A glutamate stands just ahead of two glycines in a loop of our target, a phage regulatory protein from Methylovorus glucosotrophus. It offers a negative charge beside a stretch of backbone with few side chains to shield it.

Target: MFRMDKHQKNVVDQVISLIEGGRPALAAALDISEQAIHKWVKSGRIPTERVRDVEELINFQITRYEMRPDIYGTQPENKAA

Starting antibody Fv: VH: QVQLVQSGAEMKKPGASVKVSCKASGYTFIVSIIHWVRQAPGQGLEWMGWIILDYDKTNYAQKFQDWVTMTRDTSINTAYMELRLRSDDTAVYYCARYNSGSNYDFLEDWGQGTLVTVSS VL: DIQMTQSPSFLSASVGDRVTITCRASQGIDSYLAWYQQKPGKAPKLLIYAASSLQRGVPSRFGGSGSGTEFTLTISSLQPEDFATYYCQQSFNTPYTFGPGTKVEIK

Predicted starting complex, target first:
């Protein structure tokens, strides 16, 4: 079950919270250091080159439009089939 | 609720190896890490390393780098810690894992511990 | 490696006392600090994560504070069941070192 605590303030925090093993597990899945993830936490920003990989890792529970609206703009409003 | 159940106590001689198992139940499939921590009698807690159950990836404390091998069998949700033993490796060995839902790393769920006694 | 220290190593206090245990990191670790309670013969039990967040099921008399390099665990009104050894652990970077522990005895 998804669990929020008082330290989940930005989209990076939300992404990490969807991964059972937390920051170390995200770092390992992306083959980067835990300190790199911590820098994302501090900035509140996932680097552009990582957005797609992260989106896929968490099964699109948080989208590129939420991670980097400054790059991708707003999510298209209607997804009717 | 996650439960971690470890294998039973072992008695070994220096130079032998021990393989401790840690079976997880309640496991989710989004990347999970098992940590191994030991405690010598009357002493503090010592972090040994971690293994990711879903990938072939480990991280060992430098002290254990050439001594420990952490493995897993994902078909039965079990992590293993194998250690080449020296006379000062008598300790209780714990497995533990992180709490889901936080970006701060902490060990919420612990196994019951496995006593490994090394005697000549 | 990040070295963790705790003070005091040992303390004795009466039921109802306020107890404060400190933990110090050799470099900044932000809020990547947890506190554990361990009773003899038992696995450690998580009390506090992220320096100040109380784990579910832990009595509200336990509290944590600090960031950077200095952290405290406080027991606002010590109870007989709080006899234990308390450990801090940093999780900023591997190896995830523990403090040496603070043993709390009830007078």

Every structure and every change in binding here comes from computation, and none is confirmed by measurement. Numbering is sequential along each chain. Binder residues are marked VH or VL, and unmarked residues belong to the target. The starting Fv, our first working design, cannot be placed on the target with confidence.

## Round 1: VH 55 and 104

VH Y55R+Y104F replaces tyrosines in CDR-H2 and CDR-H3, neither with known contacts. The variant is predicted to perform worse than the working design. Its placement stays uncertain, so contacts offer no explanation.

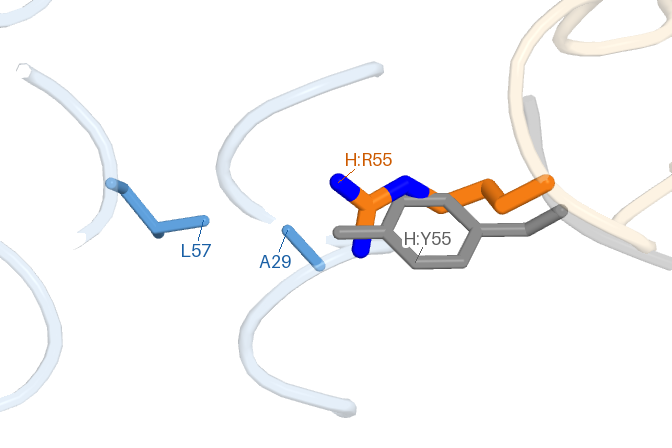
VH Y55R near target A29 and L57, with the old side chain gray, the new one orange and target residues blue. The close-ups each come from a single predicted structure, whose polar contacts are dashed; some don't hold up in repeat predictions, and the text doesn't count them.

## Round 2: VH 32 and 52

Neither residue changed by VH S32A+I52F has an established partner. Introduce the pair and predicted binding declines. Removing a hydroxyl and adding a ring leaves the complex unresolved.

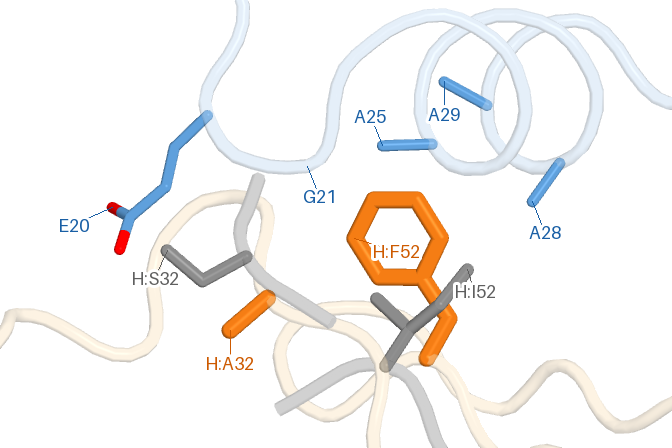
VH S32A+I52F near target E20, G21, A25, A28 and A29.

## Round 3: VH 33 and 98

VH I33L+Y98N alters CDR-H1 and CDR-H3, where contacts are likewise unknown. The binder is expected to hold the target more loosely. Again there is no reliable geometry to interpret.

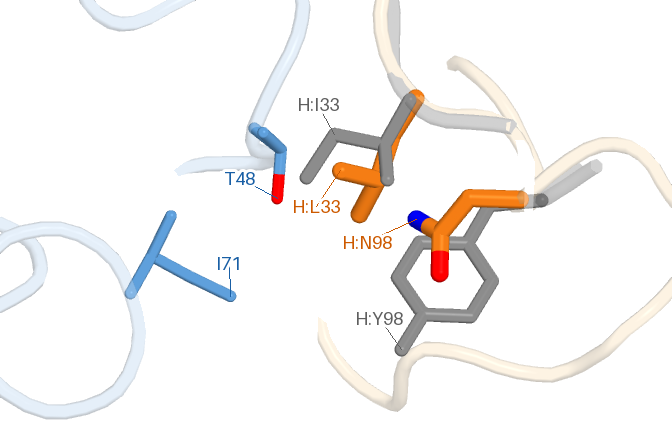
VH I33L+Y98N with target T48 and I71, the old binder laid onto the new pose.

## Round 4: VH 31 and 101

VH V31I+G101E enlarges two residues with no defined contacts. The computed outcome is a loss. Glutamate restricts a backbone more than glycine does, but we cannot tell whether that matters here.

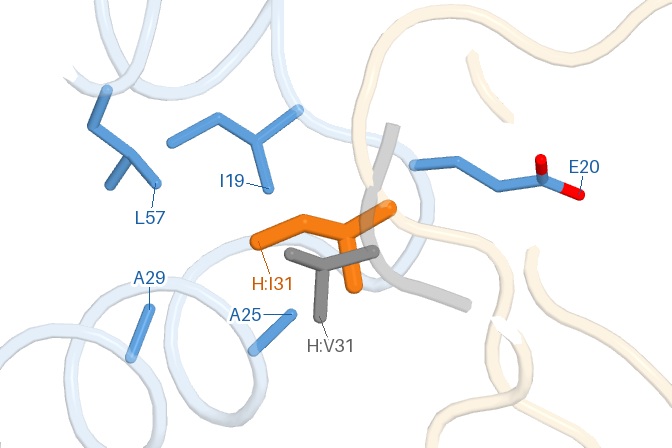
VH V31I near target I19, E20, A25, A29 and L57.

## Round 5: VH 98 and 103

VH Y98R+N103S changes two CDR-H3 residues, still without known partners. The variant is predicted to perform far better and becomes the working design.

A credible complex now appears. VH R98 hydrogen-bonds to the backbone of I19 and E20 and lies against E20 and G22. VH S103 hydrogen-bonds to D13 and touches I16. Arginine's long reach and hydrogen-bond donors plausibly suit exposed carbonyls, while serine suits an aspartate, though we cannot divide the credit.

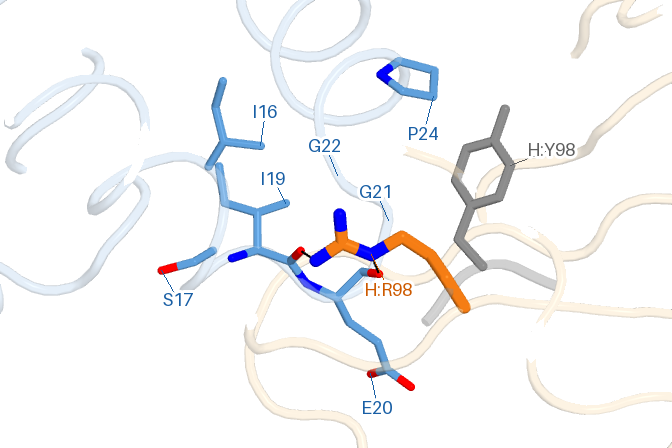
VH Y98R near target I16, S17, I19, E20, G21, G22 and P24.

## Round 6: VH 55 and 99

In VH Y55D+N99D, the tyrosine rests on A29 and hydrogen-bonds to its backbone, while the asparagine grazes E20. Predicted binding declines sharply.

VH D55 makes no lasting contact, VH D99 only brushes R3 and E20, and the salt bridge from VH K57 to D31 disappears. Aspartate is probably too short to replace tyrosine, and added negative charge may be unwelcome near E20 and D31.

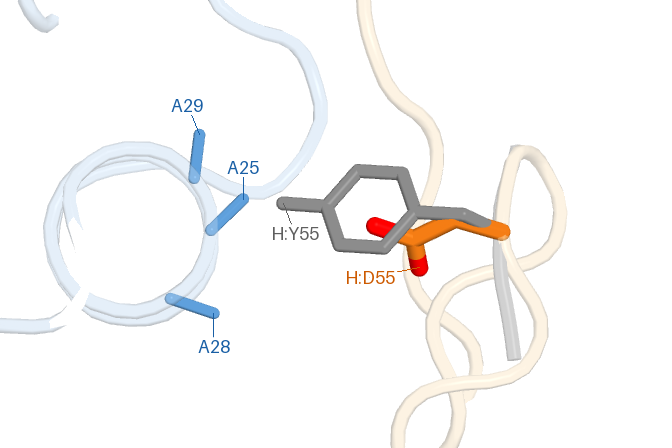
VH Y55D near target A25, A28 and A29.

## Round 7: VL 50 and 53

VL A50D+S53T replaces an alanine that touches H7 and bonds to it through the backbone, and a serine that skims M4, D5 and K6. The modelled hold is far looser.

The complex is no longer well defined. Aspartate may crowd H7 or repel D5, but the pair does not isolate either substitution.

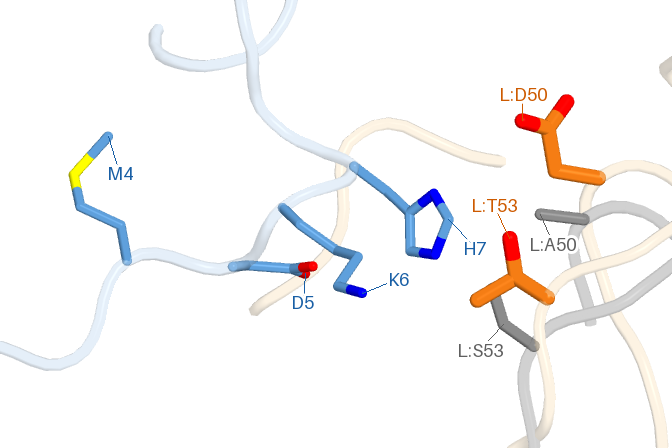
VL A50D+S53T near target M4, D5, K6 and H7.

## Round 8: VH 27 and VL 32

Consider VH Y27I + VL Y32G. The VH tyrosine has no persistent contact, whereas the VL tyrosine lies against R23 and H38 and hydrogen-bonds to H38. The computed outcome is a large loss.

Placement becomes uncertain. Glycine removes both ring and hydroxyl, the likelier cause, although VH Y27 may support its own loop.

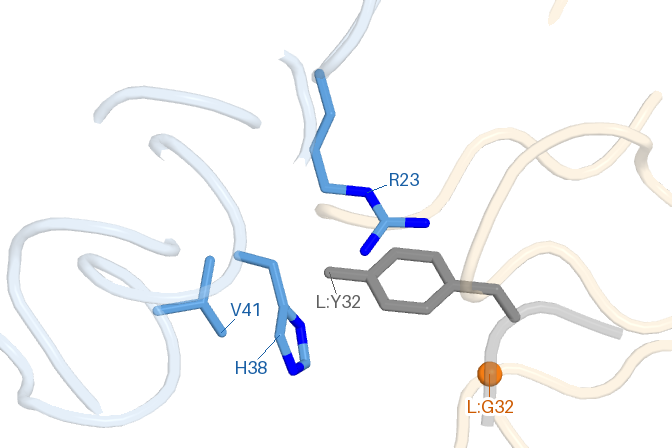
VL Y32G near target R23, H38 and V41.

## Round 9: VH 29 and 33

In VH F29S+I33L, the phenylalanine hardly reaches E20, and the isoleucine sits on G21 and P24. The variant is predicted to perform better and is carried forward.

VH S29 settles against E20, and VH L33 reaches A25 as well as P24. The hydrogen bond to H7 passes from VL A50 to VL S53. CDR-H1 may simply fit more closely. VH I33L also appeared in round 3, so its value may depend on its companions.

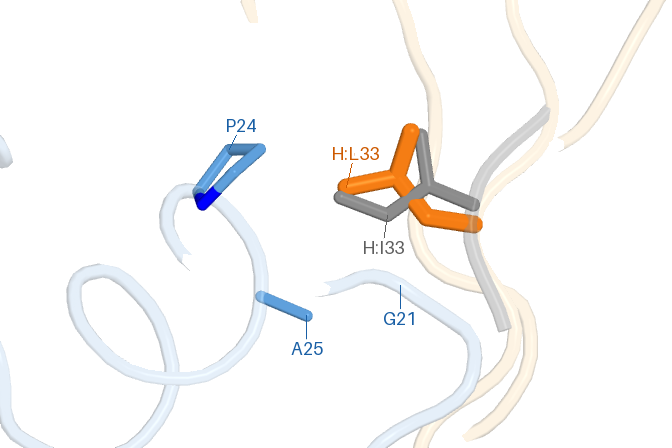
VH I33L near target G21, P24 and A25.

## Round 10: VH 31 and VL 53

In VH V31L + VL S53T, the valine touches I19, A25 and L57 and pairs its backbone with G21, while the serine hydrogen-bonds to H7. Predicted binding improves, and this becomes the working design.

VH L31 keeps those contacts and adds A29, and VL T53 keeps the H7 bond. VH I52 gains contact with A25. Leucine probably fills the hydrophobic patch better, though the isoleucine of round 4 warns against crediting size alone. Threonine's tolerance here points to VL A50D as the trouble in round 7.

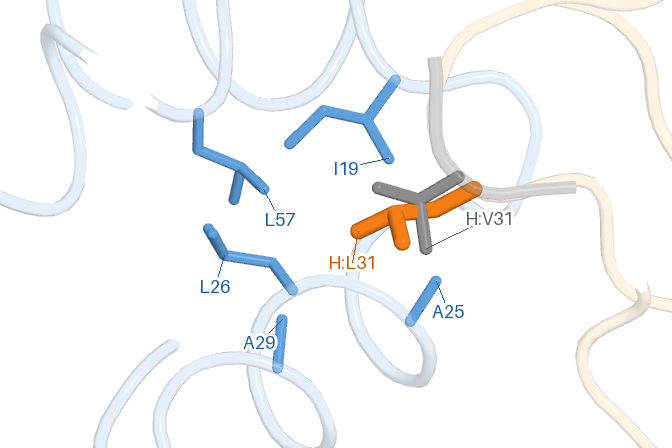
VH V31L near target I19, A25, L26, A29 and L57.

## Round 11: VH 32 and 98

VH S32H+R98I replaces a serine hydrogen-bonded to E20 and the arginine bonded to the I19 and E20 backbone. The binder is expected to hold on far more loosely.

VH H32 merely rests on E20, and VH I98 scarcely meets E20 and G21. New backbone bonds from VH T28 and VH S29 evidently do not compensate. The target loop seems to need well-placed polar side chains.

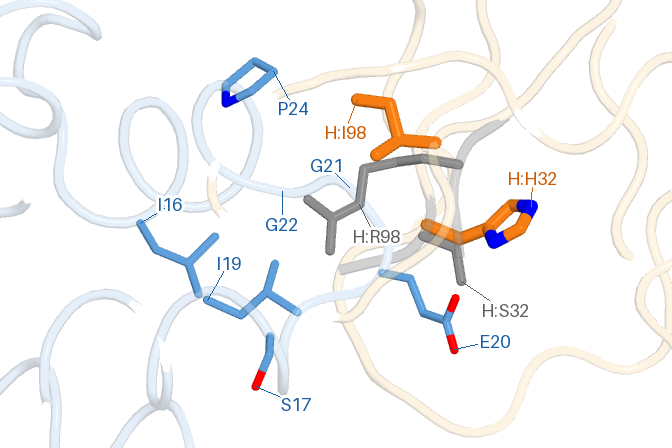
VH S32H+R98I near target I16, S17 and I19 through G22, plus P24.

## Round 12: VH 104 and VL 49

In VH Y104I + VL Y49F, the VH tyrosine lies on H7, and the VL framework tyrosine hydrogen-bonds to D5. The computed outcome is a loss.

VH I104 only grazes D5, VL F49 loses touch, and CDR-H3 drops bonds to H7 and Q8. Removing a ring and a hydroxyl probably loosens the target's N-terminal segment.

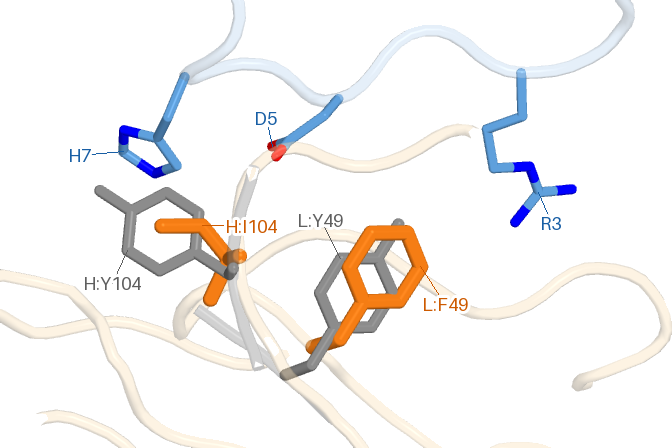
VH Y104I + VL Y49F near target R3, D5 and H7.

## Round 13: VH 103 and 108

VH S103L+E108H replaces a serine bonded to D13 and the H7 backbone, and a glutamate salt-bridged to R3. The variant is predicted to perform worse.

VH L103 touches D13, I16 and V41 but forms neither hydrogen bond, and VH H108 disengages. Extra hydrophobic contact apparently cannot repay the polar losses.

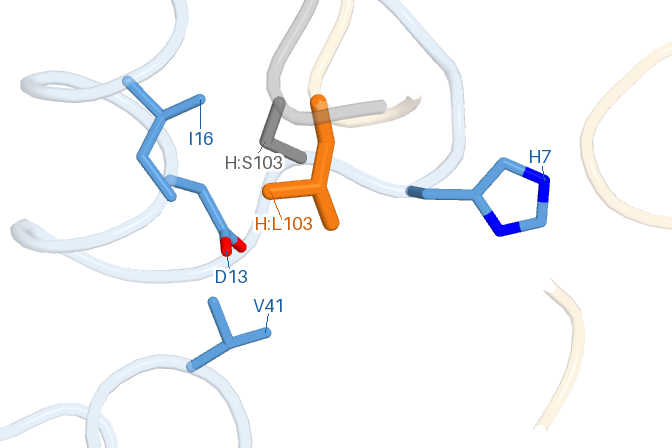
VH S103L near target H7, D13, I16 and V41.

## Round 14: VL 30 and 49

In VL D30Y+Y49K, the aspartate touches H38 and salt-bridges to K42, and the tyrosine bonds to D5. Predicted binding declines.

VL Y30 keeps H38 but loses the bridge. VL K49 fails to engage D5 despite its opposite charge, and CDR-H3 sheds bonds to D5, H7 and Q8. As in round 12, tyrosine's placement of its hydroxyl seems to matter.

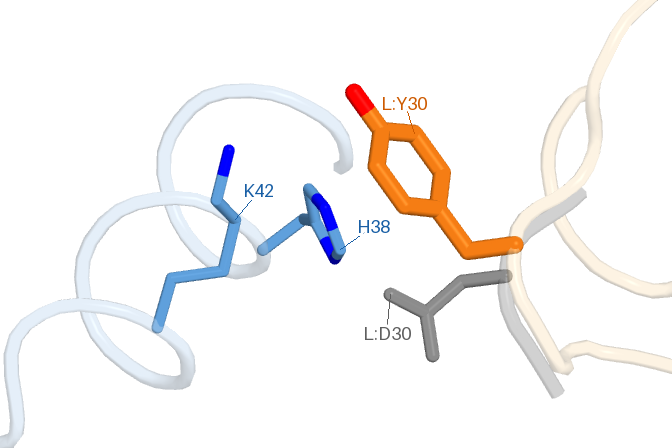
VL D30Y near target H38 and K42.

## Round 15: VH 52 and VL 96

In VH I52T + VL Y96R, the isoleucine touches A25 and the tyrosine hydrogen-bonds to E34. The modelled hold is about as tight as before, and the working design stays.

VL R96 salt-bridges to E34 but approaches the positive R23, while VH T52 only skims A28. Gains and losses plausibly cancel.

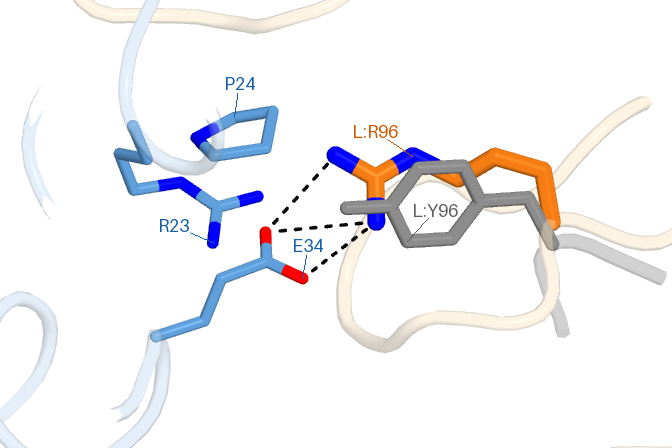
VL Y96R near target R23, P24 and E34.

## Round 16: VH 98 and VL 96

VH R98P + VL Y96W replaces the arginine bonded to the I19 and E20 backbone and the tyrosine bonded to E34. The computed outcome is a loss.

VH P98 simply rests on G21, and VL W96 brushes P24. Both sets of hydrogen bonds vanish. Like isoleucine, proline has no side-chain donor to offer the target loop.

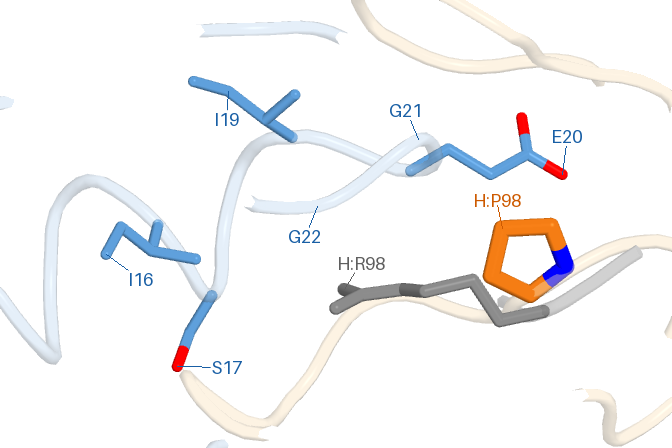
VH R98P near target I16, S17, I19, E20, G21 and G22.

## Round 17: VH 100 and VL 92

In VH S100T + VL F92N, the serine touches F2, while the phenylalanine lies on Q35 and H38 and bonds through its backbone to R23 and Q35. Predicted performance is on par with the working design, which stays.

VH T100 adds L18 and E20, whereas VL N92 keeps only the R23 bond. New hydrogen bonds from VL D30 to H38 and VL T94 to E34 may help offset the missing ring.

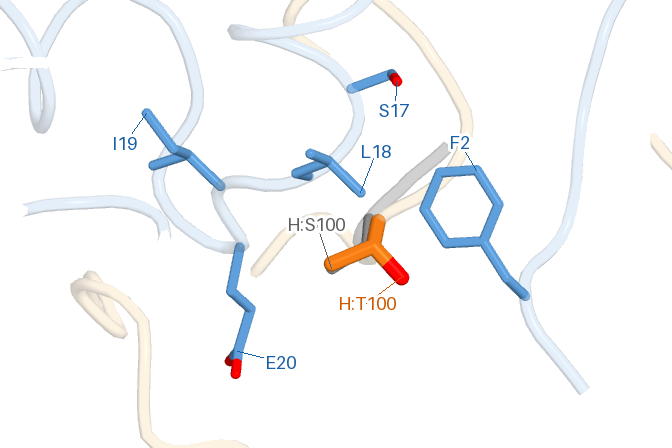
VH S100T near target F2, S17, L18, I19 and E20.

## Round 18: VL 30 and 53

VL D30E+T53P replaces the aspartate that touches H38 and bridges to K42, and the threonine bonded to H7. Predicted binding declines steeply.

VL E30 keeps the bridge and bonds to H38, though VL Y32 loses its own H38 bond. VL P53 leaves H7, and CDR-H3 loses bonds to D5 and Q8. Proline, which lacks a hydroxyl and constrains the loop, is the likelier cause.

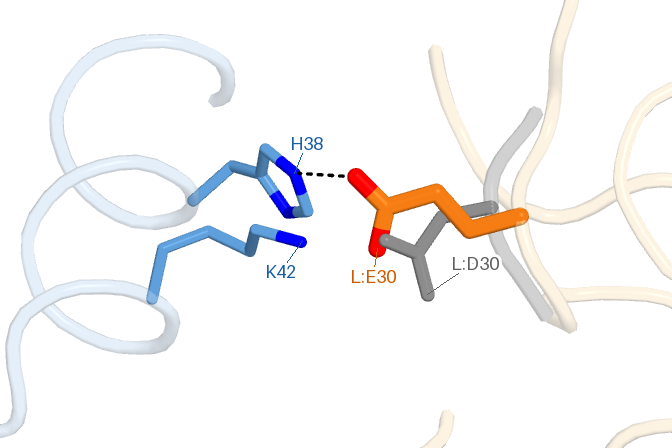
VL D30E near target H38 and K42.

## What the target wants

The best design is that of round 10, carrying VH F29S+V31L+I33L+Y98R+N103S and VL S53T. It has a confidently modelled interface and is predicted to bind far better than the start.

Final design: VH: QVQLVQSGAEMKKPGASVKVSCKASGYTSILSLIHWVRQAPGQGLEWMGWIILDYDKTNYAQKFQDWVTMTRDTSINTAYMELRLRSDDTAVYYCARRNSGSSYDFLEDWGQGTLVTVSS VL: DIQMTQSPSFLSASVGDRVTITCRASQGIDSYLAWYQQKPGKAPKLLIYAASTLQRGVPSRFGGSGSGTEFTLTISSLQPEDFATYYCQQSFNTPYTFGPGTKVEIK

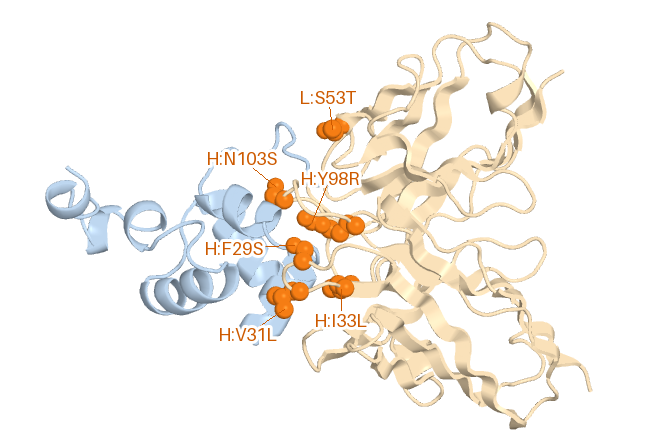
The final complex, with the target pale blue, the binder pale orange and side chains that differ from the start as orange spheres.

The predictions favor polar partners for the loop around E20: arginine at VH 98 for its backbone, with VH S32 and VH R97 for the glutamate itself. Beside it, leucines at VH 31 and VH 33 suit the hydrophobic surface of I19, P24, A25, A29 and L57.

They also favor hydroxyls facing D5, H7 and D13, from VL Y49, VL T53 and VH S103, and tyrosines at VH 55, VH 104 and VL 32 against A29, H7 and H38. Acids at VH 105, VH 108 and VL 30 answer R23, R3 and K42.

Although paired substitutions leave individual blame uncertain, the predictions argue against trading these hydrogen bonds for hydrophobic bulk, adding aspartate at VH 55 or VL 50, and placing proline at VH 98 or VL 53.